Sequential edits to a nanobody modelled against a DUF1971 domain-containing protein

The target was a DUF1971 domain-containing protein from Sphingomonadales; the sequence used may be one domain of it.

Target sequence: MTEPYKSTPEFDQDSLPDALRKAHSTKEGVWGLLVVGKGAVRLVFHEPRREVSVRPGQPAVIPPQAVHHVETDGPMLMHVEFHTHDPSSAAG

The binder was a nanobody of 116 residues, which meets its target mainly through three complementarity-determining loops (CDR1 to CDR3). Both chains are numbered sequentially.

Starting design: EVKLVESGGGLVQPGGSLRLSCAASGSISNFFSAGWYRQTPGKQRDLVADILISGSTDYGDSVKGRFTISRDNTKNTVYLQMNSLKPEDTAVYYCYGLDYEYGQYWGQGTQVTVSS

A model of the two together, with the target as the first chain:
């Protein structure tokens, strides 16, 4: 079981920082895990362009240095967990 | 813990100028985004301007061309030059920083009042 080294507070559609709605990336070696507790968010990667609808129980991985932004479409709750390894790696 | 302290607010006539400063107690290079928001009573805080560590800037539509944001990493300070001030610019202005783990830092706010 992988534990994040840091988790953000929970954000809603009003408290989500504006900078996260604009193109940004994590630092080298830093993986993000976008976790939705209520509603849905759209995670948009820029290169190559692809969109991921993130819903409760379906967290999305943000690889190191991947340029992305978050879009919201109505009420939601989300947070981000930070890892030094790919959090999607399952332990057997 | 990083603290943000605003200064430079006050009362100014329409058409006037003010320069806000935001001093950080730590290194502002730890913020990938720093900037200014403003709030009037009963409303949400609105983006005025931000500046990314890359130097890229963004402005609220109502202040474009009148306000200029800058940062001085050696002084750990973010500046907002406000020109051609209008009564609608009256608000409490908050300094804001966002670190790489999305930690948010807010100043206490400084009042700007534009009135004859």
């Amino acid at each position: 079981m992988t534990e994040p080294y840091k988790s953000t507070p929970e954000f809603d559609q009003d408290s989500l920082p504006d900078a996260l709605r604009k193109a940004h990336s994590t630092k080298e070696g830093v993986w993000g895990l976008l976790v939705v507790g209520k509603g849905a968010v759209r995670l948009v990667f820029h290169e190559p362009r692809r969109e991921v609808s993130v819903r409760p129980g379906q967290p999305a991985v943000i690889p190191p240095q991947a340029v992305h932004h978050v879009e919201t479409d109505g009420p939601m709750l989300m947070h981000v967990e930070f890892h030094t390894h790919d959090p999607s790696s399952a332990a057997g | 813990e990083v603290k943000l302290v605003e200064s430079g607010g006050g009362l100014v006539q329409p058409g006037g100028s003010l320069r806000l400063s935001c001093a950080a107690s730590g290194s502002i290079s730890n913020f990938f985004s720093a900037g200014w928001y403003r709030q009037t009573p009963g409303k949400q805080r609105d983006l005025v301007a931000d500046i990314l560590i890359s130097g890229s800037t963004d402005y609220g539509d109502s202040v474009k061309g009148r306000f200029t944001i800058s940062r001085d990493n050696t002084k750990n300070t973010v500046y907002l030059q406000m020109n051609s001030l209008k009564p609608e610019d009256t608000a409490v202005y908050y300094c804001y920083g966002l670190d790489y783990e999305y930690g948010q830092y807010w100043g206490q706010g400084t009042q700007v009042t534009v009135s004859s």

The site combined a short helical stretch (Asp18 to Leu20), strand residues (Tyr5, Lys6, His68, Val80, Phe82) and loops bearing Thr8, Phe11, Pro17 and the run from Lys22 to Lys27. It was therefore greasy in places and rich in lysine. In the starting model, binder Asp50 and Asp58 paired with target Lys22, while CDR3 supplied Leu98, Tyr100, Glu101, Tyr102 and Gln104. Structures and outcomes alike were computed: each result below is a forecast of how binding would change, and nothing was measured. Each variant was compared with the working design, the best found up to that point.

Variant 1. The edit was alanine in place of Ser33, in CDR1. The variant was predicted to bind better than the starting design and became the working design. Residue 33 touched target Ala19 only lightly, before and after. The edit removed a hydroxyl beside a nonpolar methyl group, which may be why it helped, though the contacts themselves hardly changed.

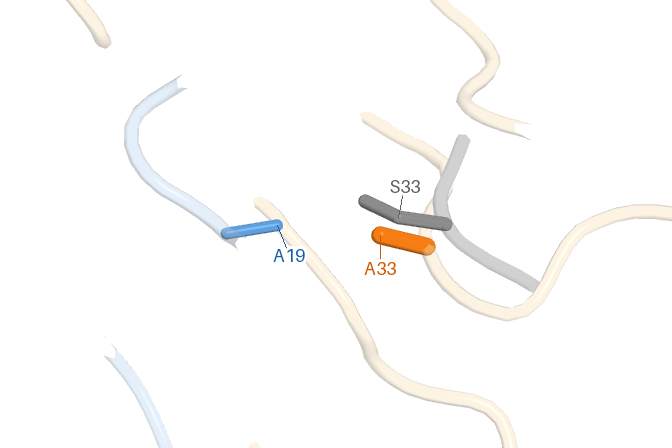
Close-up of alanine in place of Ser33 with target Ala19; the old side chain is gray, the new one orange and the target blue. Only one of the repeated predictions is pictured each time, with dashes for its possible hydrogen bonds; a bond that most other predictions lack is treated as absent in the text.

Variant 2. Leucine in place of Phe31 (CDR1) was combined with arginine in place of Leu52 (CDR2). The modelled interface deteriorated greatly, and both edits were dropped. Residue 31 had no steady target contact in either form. Leu52 had lightly touched target Lys22 and Ala23; Arg52 kept only a slight touch on Ala23. A second positive charge near Lys22 is a plausible cause, but the edits were not separated.

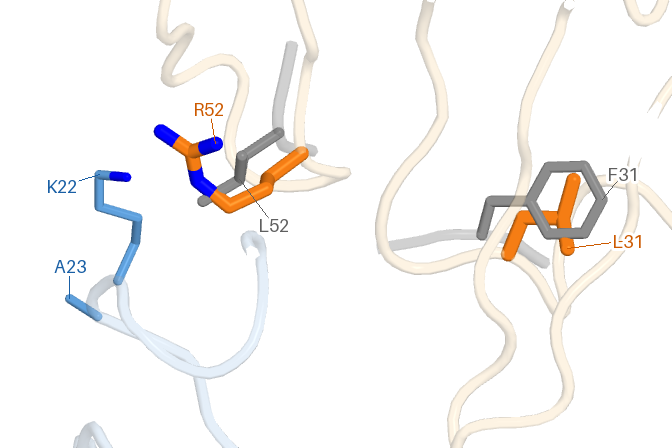
Close-up of arginine in place of Leu52 and leucine in place of Phe31, with target Lys22 and Ala23.

Variant 3. Methionine replaced Leu52 in CDR2, and glutamate replaced Gly103 in CDR3. The pair was expected to help, and both edits entered the working design. Met52 lay firmly against target Ala19 and Lys22, where leucine had made only light contact. Glu103 formed a salt bridge with target Lys6, where glycine had reached nothing. Both changes suit their neighbors, although the benefit cannot be divided between them.

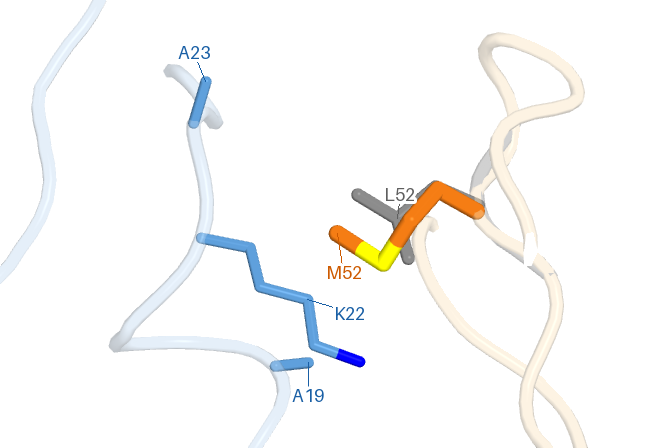
Close-up of methionine in place of Leu52, with target Ala19, Lys22 and Ala23.

Variant 4. This variant carried tyrosine in place of Phe32 (CDR1) and tryptophan in place of Met52 (CDR2). It was a far poorer predicted binder, so the working design stood. Phe32 had packed against target Ala19, Leu20 and His24, and Met52 against Ala19 and Lys22. The new side chains could not be placed with confidence. Added bulk at 52 and a hydroxyl at 32 may both fit poorly, but neither can be blamed alone.

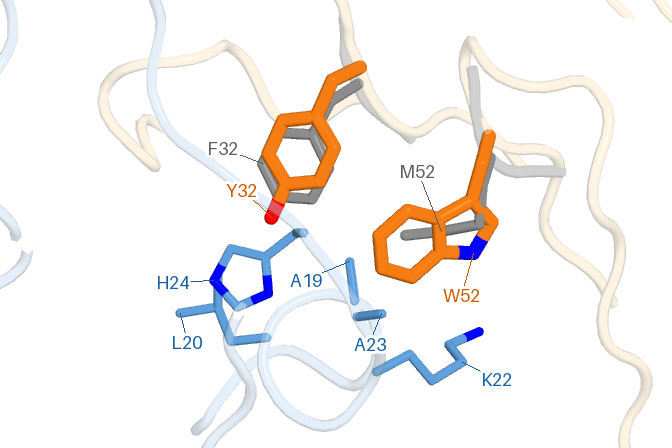
Close-up of tryptophan in place of Met52 and tyrosine in place of Phe32, with target Ala19, Leu20, Lys22, Ala23 and His24.

Variant 5. Phenylalanine in place of Glu101, in CDR3, was the only edit. It was predicted to bind much more weakly and was not kept. Glu101 had hydrogen-bonded to target Tyr5 while lying against Tyr5, Lys6 and Phe82. Phe101 still packed on all of these but lost the hydrogen bond. The likely lesson is that nonpolar contact did not repay the loss of a polar, negatively charged group beside a lysine.

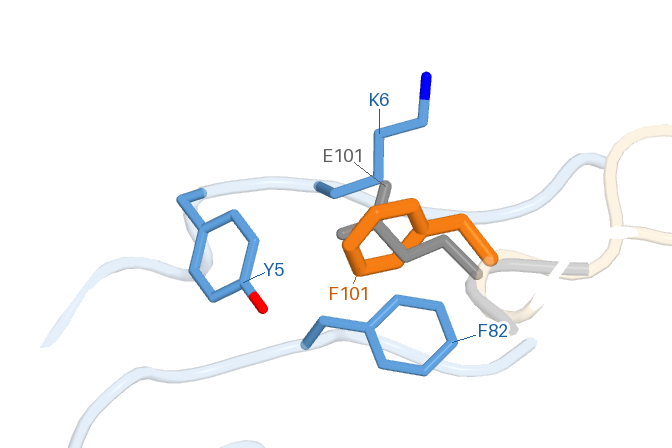
Close-up of phenylalanine in place of Glu101, with target Tyr5, Lys6 and Phe82.

Variant 6. Here glutamate stood in place of Tyr100, also in CDR3. The edit was expected to hurt badly, and Tyr100 was retained. Tyrosine had packed on target Lys27; glutamate stayed against that lysine and gained a salt bridge with it. By contacts alone this looks like a fair exchange, so they do not explain the result. One possibility is that the lost aromatic surface mattered more than the new charge pair.

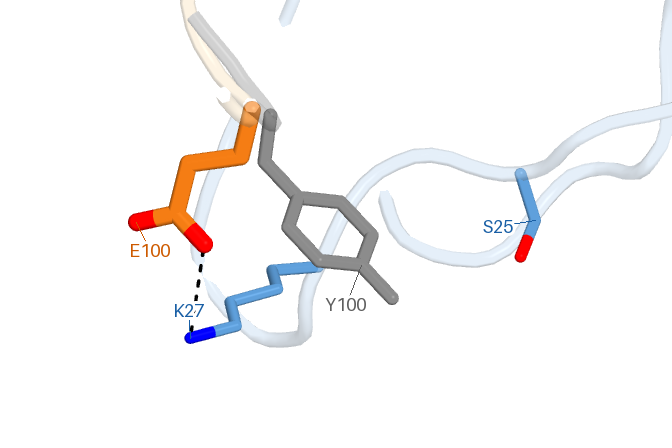
Close-up of glutamate in place of Tyr100, with target Ser25 and Lys27.

Variant 7. Tryptophan in place of Phe32 (CDR1) was joined by phenylalanine in place of Tyr102 (CDR3). Modelled binding became far weaker, and the working design was unchanged. Tyr102 had been buried among target Thr8, Leu20, His24, Val80 and Phe82, with a hydrogen bond to His24. Phenylalanine has no hydroxyl with which to keep that bond, a probable part of the loss. Neither new side chain had a trustworthy position, and the larger Trp32 may also have contributed.

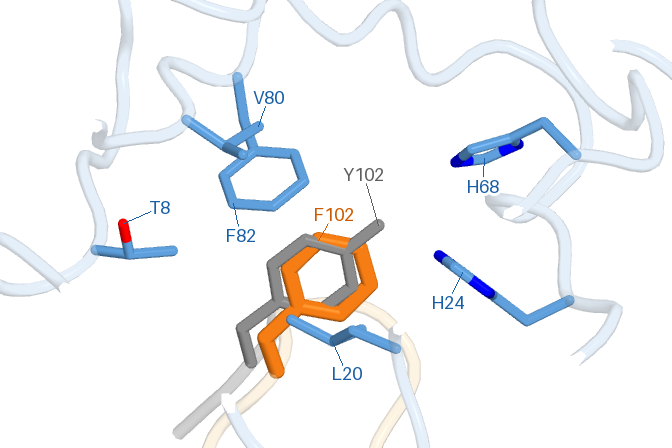
Close-up of phenylalanine in place of Tyr102, with target Thr8, Leu20, His24, His68, Val80 and Phe82.

Variant 8. The edits were leucine in place of Asp58 (CDR2) and lysine in place of Tyr102 (CDR3). Together they were predicted to bind far worse, and neither was carried forward. Asp58 had formed a salt bridge with target Lys22, which leucine cannot do. Lys102 would bring a charge into the largely nonpolar pocket that tyrosine had filled. Either change could be harmful; the variant's pose was too uncertain to apportion the damage.

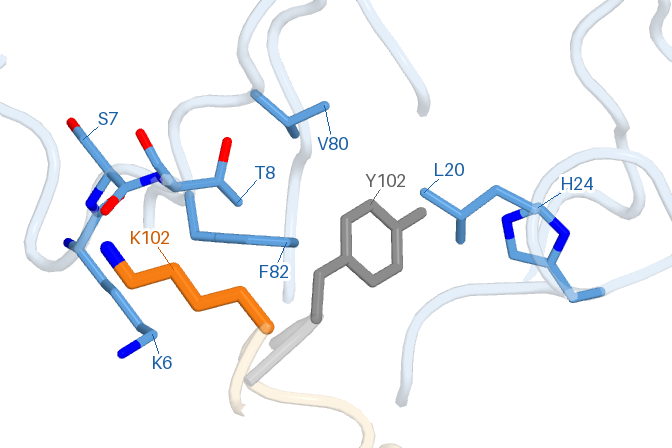
Close-up of lysine in place of Tyr102, laid onto the earlier design's pose, with target Lys6, Ser7, Thr8, Leu20, His24, Val80 and Phe82.

Variant 9. Glycine took the place of Glu101 and tryptophan that of Glu103, both in CDR3. The modelled interface was much the worse for it, and both glutamates stayed. Gly101 only grazed target Lys6, Thr8, Pro9 and Phe82, and the hydrogen bond to Tyr5 was gone. Trp103 packed on target Pro9 but gave up the salt bridge with Lys6. Elsewhere, Tyr102 shifted from His24 toward Phe11, and Met52 left Lys22. Removing two acids next to a lysine probably cost more than the proline contact returned.

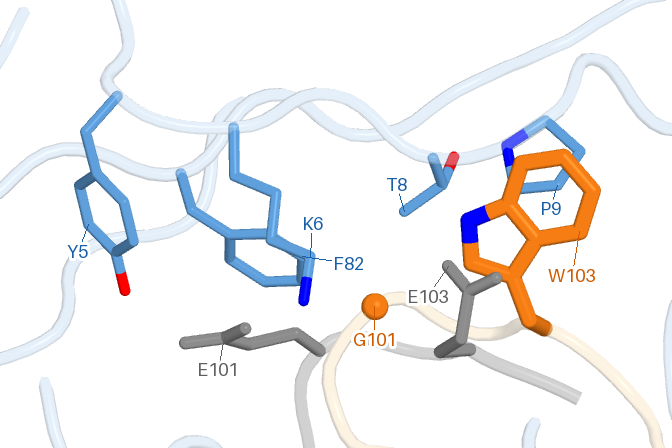
Close-up of glycine in place of Glu101 and tryptophan in place of Glu103, with target Tyr5, Lys6, Thr8, Pro9 and Phe82.

Variant 10. Asparagine in place of Leu98 and glycine in place of Tyr102 were tried together in CDR3. Predicted binding fell sharply, and the working design was kept. Leu98 had packed on target Pro17 and Leu20, and Tyr102 had filled its pocket. The replacements offered a polar group and no side chain at all, respectively. Loss of nonpolar surface is the simplest reading, although the new pose was not dependable and the edits were not tested apart.

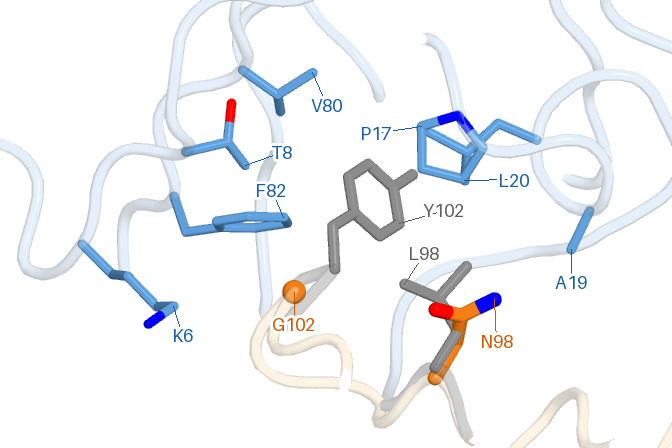
Close-up of glycine in place of Tyr102 and asparagine in place of Leu98, laid onto the earlier design's pose, with target Lys6, Thr8, Pro17, Ala19, Leu20, Val80 and Phe82.

Variant 11. Tryptophan in place of Tyr96, at the start of CDR3, was tested alone. It was a poorer predicted binder, by a plain rather than a large margin, and was set aside. Tyr96 had brushed target Pro17; Trp96 brushed Pro17 and Ala19. Meanwhile the framework residue Tyr37 lost its hydrogen bond to target Asp18. The bulkier ring may have disturbed that neighboring contact.

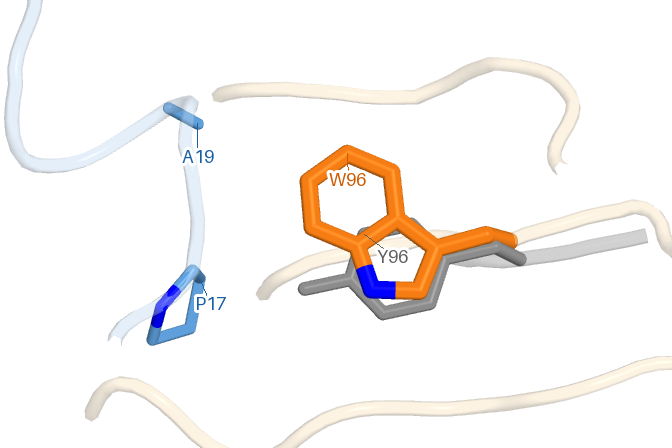
Close-up of tryptophan in place of Tyr96, with target Pro17 and Ala19.

Variant 12. The single edit was proline in place of Asp50, in CDR2. It was expected to weaken binding severely and was rejected. Asp50 had held target Lys22 in a salt bridge; Pro50 only skimmed Asp18 and Lys22. The Asp58 salt bridge with Lys22 also vanished, as did Tyr37's hydrogen bond to Asp18 and Leu98's packing on Leu20. Glu103 gained packing on Lys6. An uncharged residue cannot pair with lysine, which fits the result.

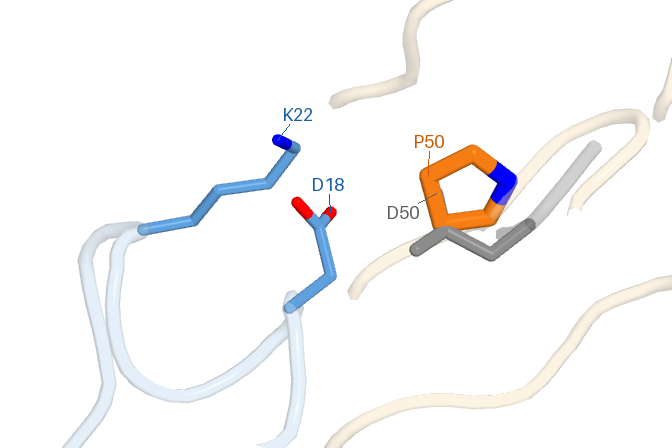
Close-up of proline in place of Asp50, with target Asp18 and Lys22.

Variant 13. Methionine in place of Ala33 (CDR1) came with glycine in place of Asp58 (CDR2). The pair was predicted to bind far more weakly, leaving the working design as it was. Met33 packed more fully on target Ala19, but Gly58 made no steady contact, so the salt bridge with Lys22 was lost. Tyr37's hydrogen bond to Asp18 and Leu98's packing on Leu20 disappeared too, while Glu103 packed on Lys6. The missing acid is a reasonable suspect, though Met33 is not cleared.

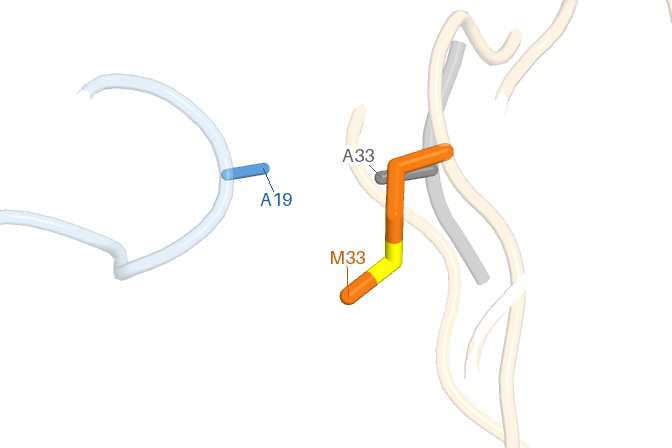
Close-up of methionine in place of Ala33, with target Ala19.

Variant 14. Glutamate in place of Tyr100 returned, now with tyrosine in place of Gln104, both in CDR3. Again the computed binding was far worse, and neither edit was adopted. Tyr100 had packed on target Lys27 and Gln104 on Pro17; no reliable contacts could be read for their replacements. Since glutamate at 100 was already predicted to be very harmful alone, the variant says little about Tyr104.

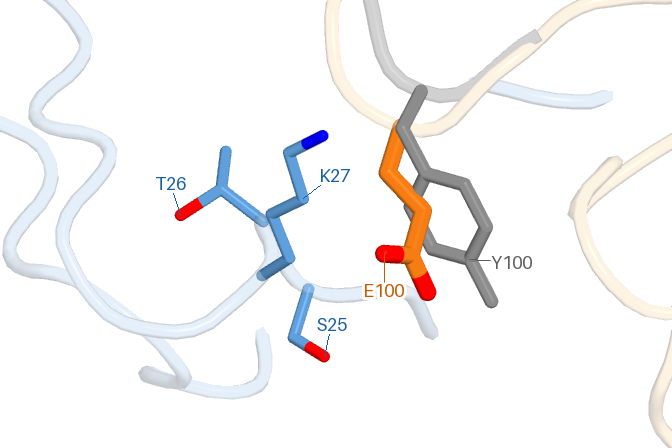
Close-up of glutamate in place of Tyr100, with target Ser25, Thr26 and Lys27.

Variant 15. Tryptophan in place of Phe32 (CDR1) was paired with phenylalanine in place of Glu101 (CDR3). The model forecast a large loss of binding, and both original residues remained. The new side chains had no settled placement. Phenylalanine at 101 had been strongly unfavorable by itself, probably for want of the acid, so Trp32 cannot be judged from this pairing.

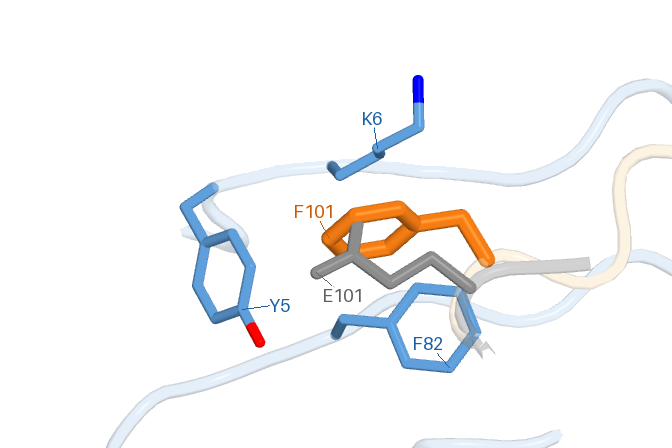
Close-up of phenylalanine in place of Glu101, with target Tyr5, Lys6 and Phe82.

Variant 16. Threonine replaced Ser56 in CDR2, and isoleucine replaced Leu98 in CDR3. The variant was predicted to bind more tightly, and both edits joined the working design. Residue 56 had no steady target contact before or after. Ile98 kept its packing on target Pro17 but gave up Leu20, and Met52 lost Ala19. The contacts therefore do not account for the gain; they show only that a nonpolar side chain was preserved at 98.

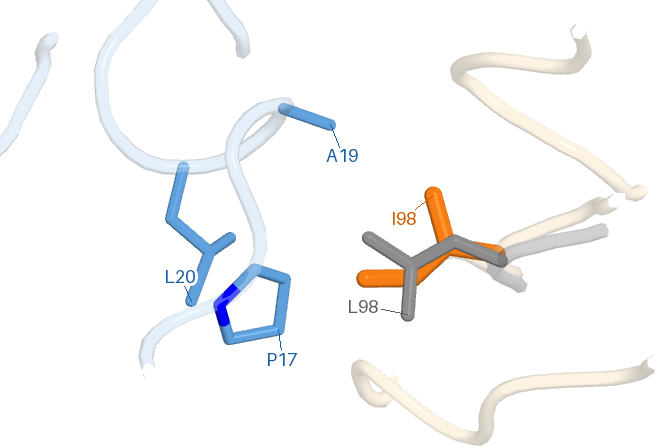
Close-up of isoleucine in place of Leu98, with target Pro17, Ala19 and Leu20.

Variant 17. Two CDR1 edits were made together: leucine in place of Ile28 and isoleucine in place of Phe32. The modelled interface improved, and both were carried forward. Residue 28 stayed clear of the target. Ile32 packed on target His24 alone, where phenylalanine had also covered Ala19 and Leu20, but Met52 packed on Ala19 again. A smaller nonpolar group at 32 may leave room for Met52, although the edits were not isolated.

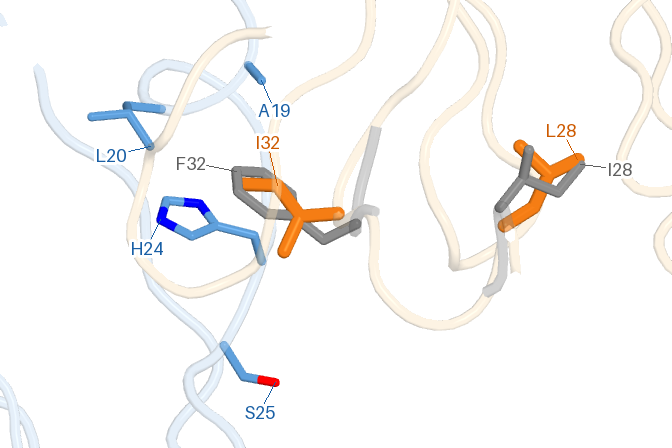
Close-up of isoleucine in place of Phe32 and leucine in place of Ile28, with target Ala19, Leu20, His24 and Ser25.

Variant 18. Threonine in place of Tyr102 and leucine in place of Gln104 were introduced in CDR3. They were predicted to bind much worse, and the working design was retained. Thr102 packed on target Thr8, Phe11 and Leu20 but lost His24, including the hydrogen bond, along with Val80 and Phe82. Leu104 still packed on Pro17, and Ile98 gained Ala19. The small threonine probably left much of tyrosine's pocket unfilled.

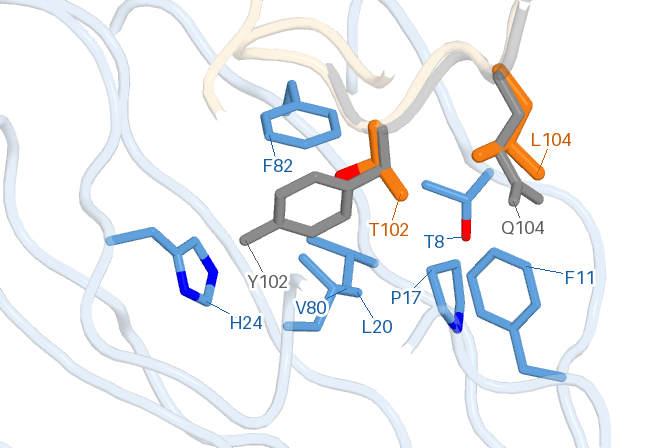
Close-up of threonine in place of Tyr102 and leucine in place of Gln104, with target Thr8, Phe11, Pro17, Leu20, His24, Val80 and Phe82.

The best design was thus the one from variant 17, predicted to bind far better than the start. It carried Leu28, Ile32, Ala33, Met52, Thr56, Ile98 and Glu103, and its interface was modelled with confidence.

Final design: EVKLVESGGGLVQPGGSLRLSCAASGSLSNFIAAGWYRQTPGKQRDLVADIMISGTTDYGDSVKGRFTISRDNTKNTVYLQMNSLKPEDTAVYYCYGIDYEYEQYWGQGTQVTVSS

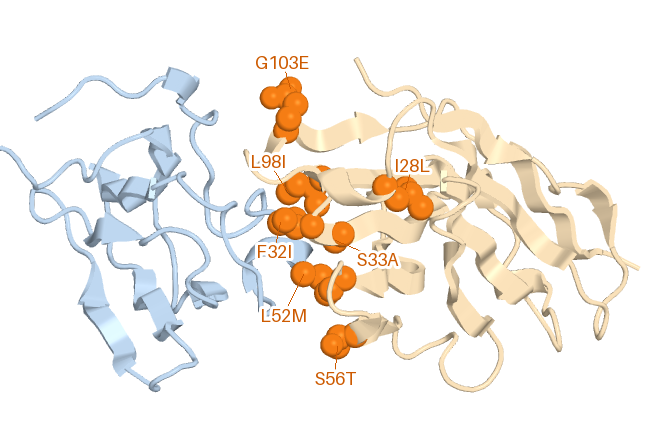
The whole final complex, with the target pale blue, the binder pale orange and the side chains that differ from the start as orange spheres.

The predictions favor a binder that answers this target's lysines with acids and its nonpolar patches with well-sized side chains. Asp50 should stay acidic to pair with target Lys22; Asp58 appears to do the same, though it was only ever changed alongside another residue. Glu101, beside Tyr5 and Lys6, tolerated neither phenylalanine alone nor glycine in a pair. Glu103 adds a salt bridge with Lys6. A negative charge is not a universal remedy, however: at 100, facing Lys27, an aromatic tyrosine was favored over glutamate. Tyr102 seems to need both its ring and its hydroxyl, since phenylalanine, lysine, glycine and threonine all accompanied large predicted losses, always with a second edit. Nonpolar side chains of moderate size are favored at 32, 52 and 98, and a small one at 33, again with some doubt where edits were paired. The designs to avoid, on this evidence, are those that strip acids from around Lys22 or Lys6, put positive charge near Lys22, empty the Tyr102 pocket, or enlarge Tyr96 at the expense of Tyr37's hydrogen bond to Asp18.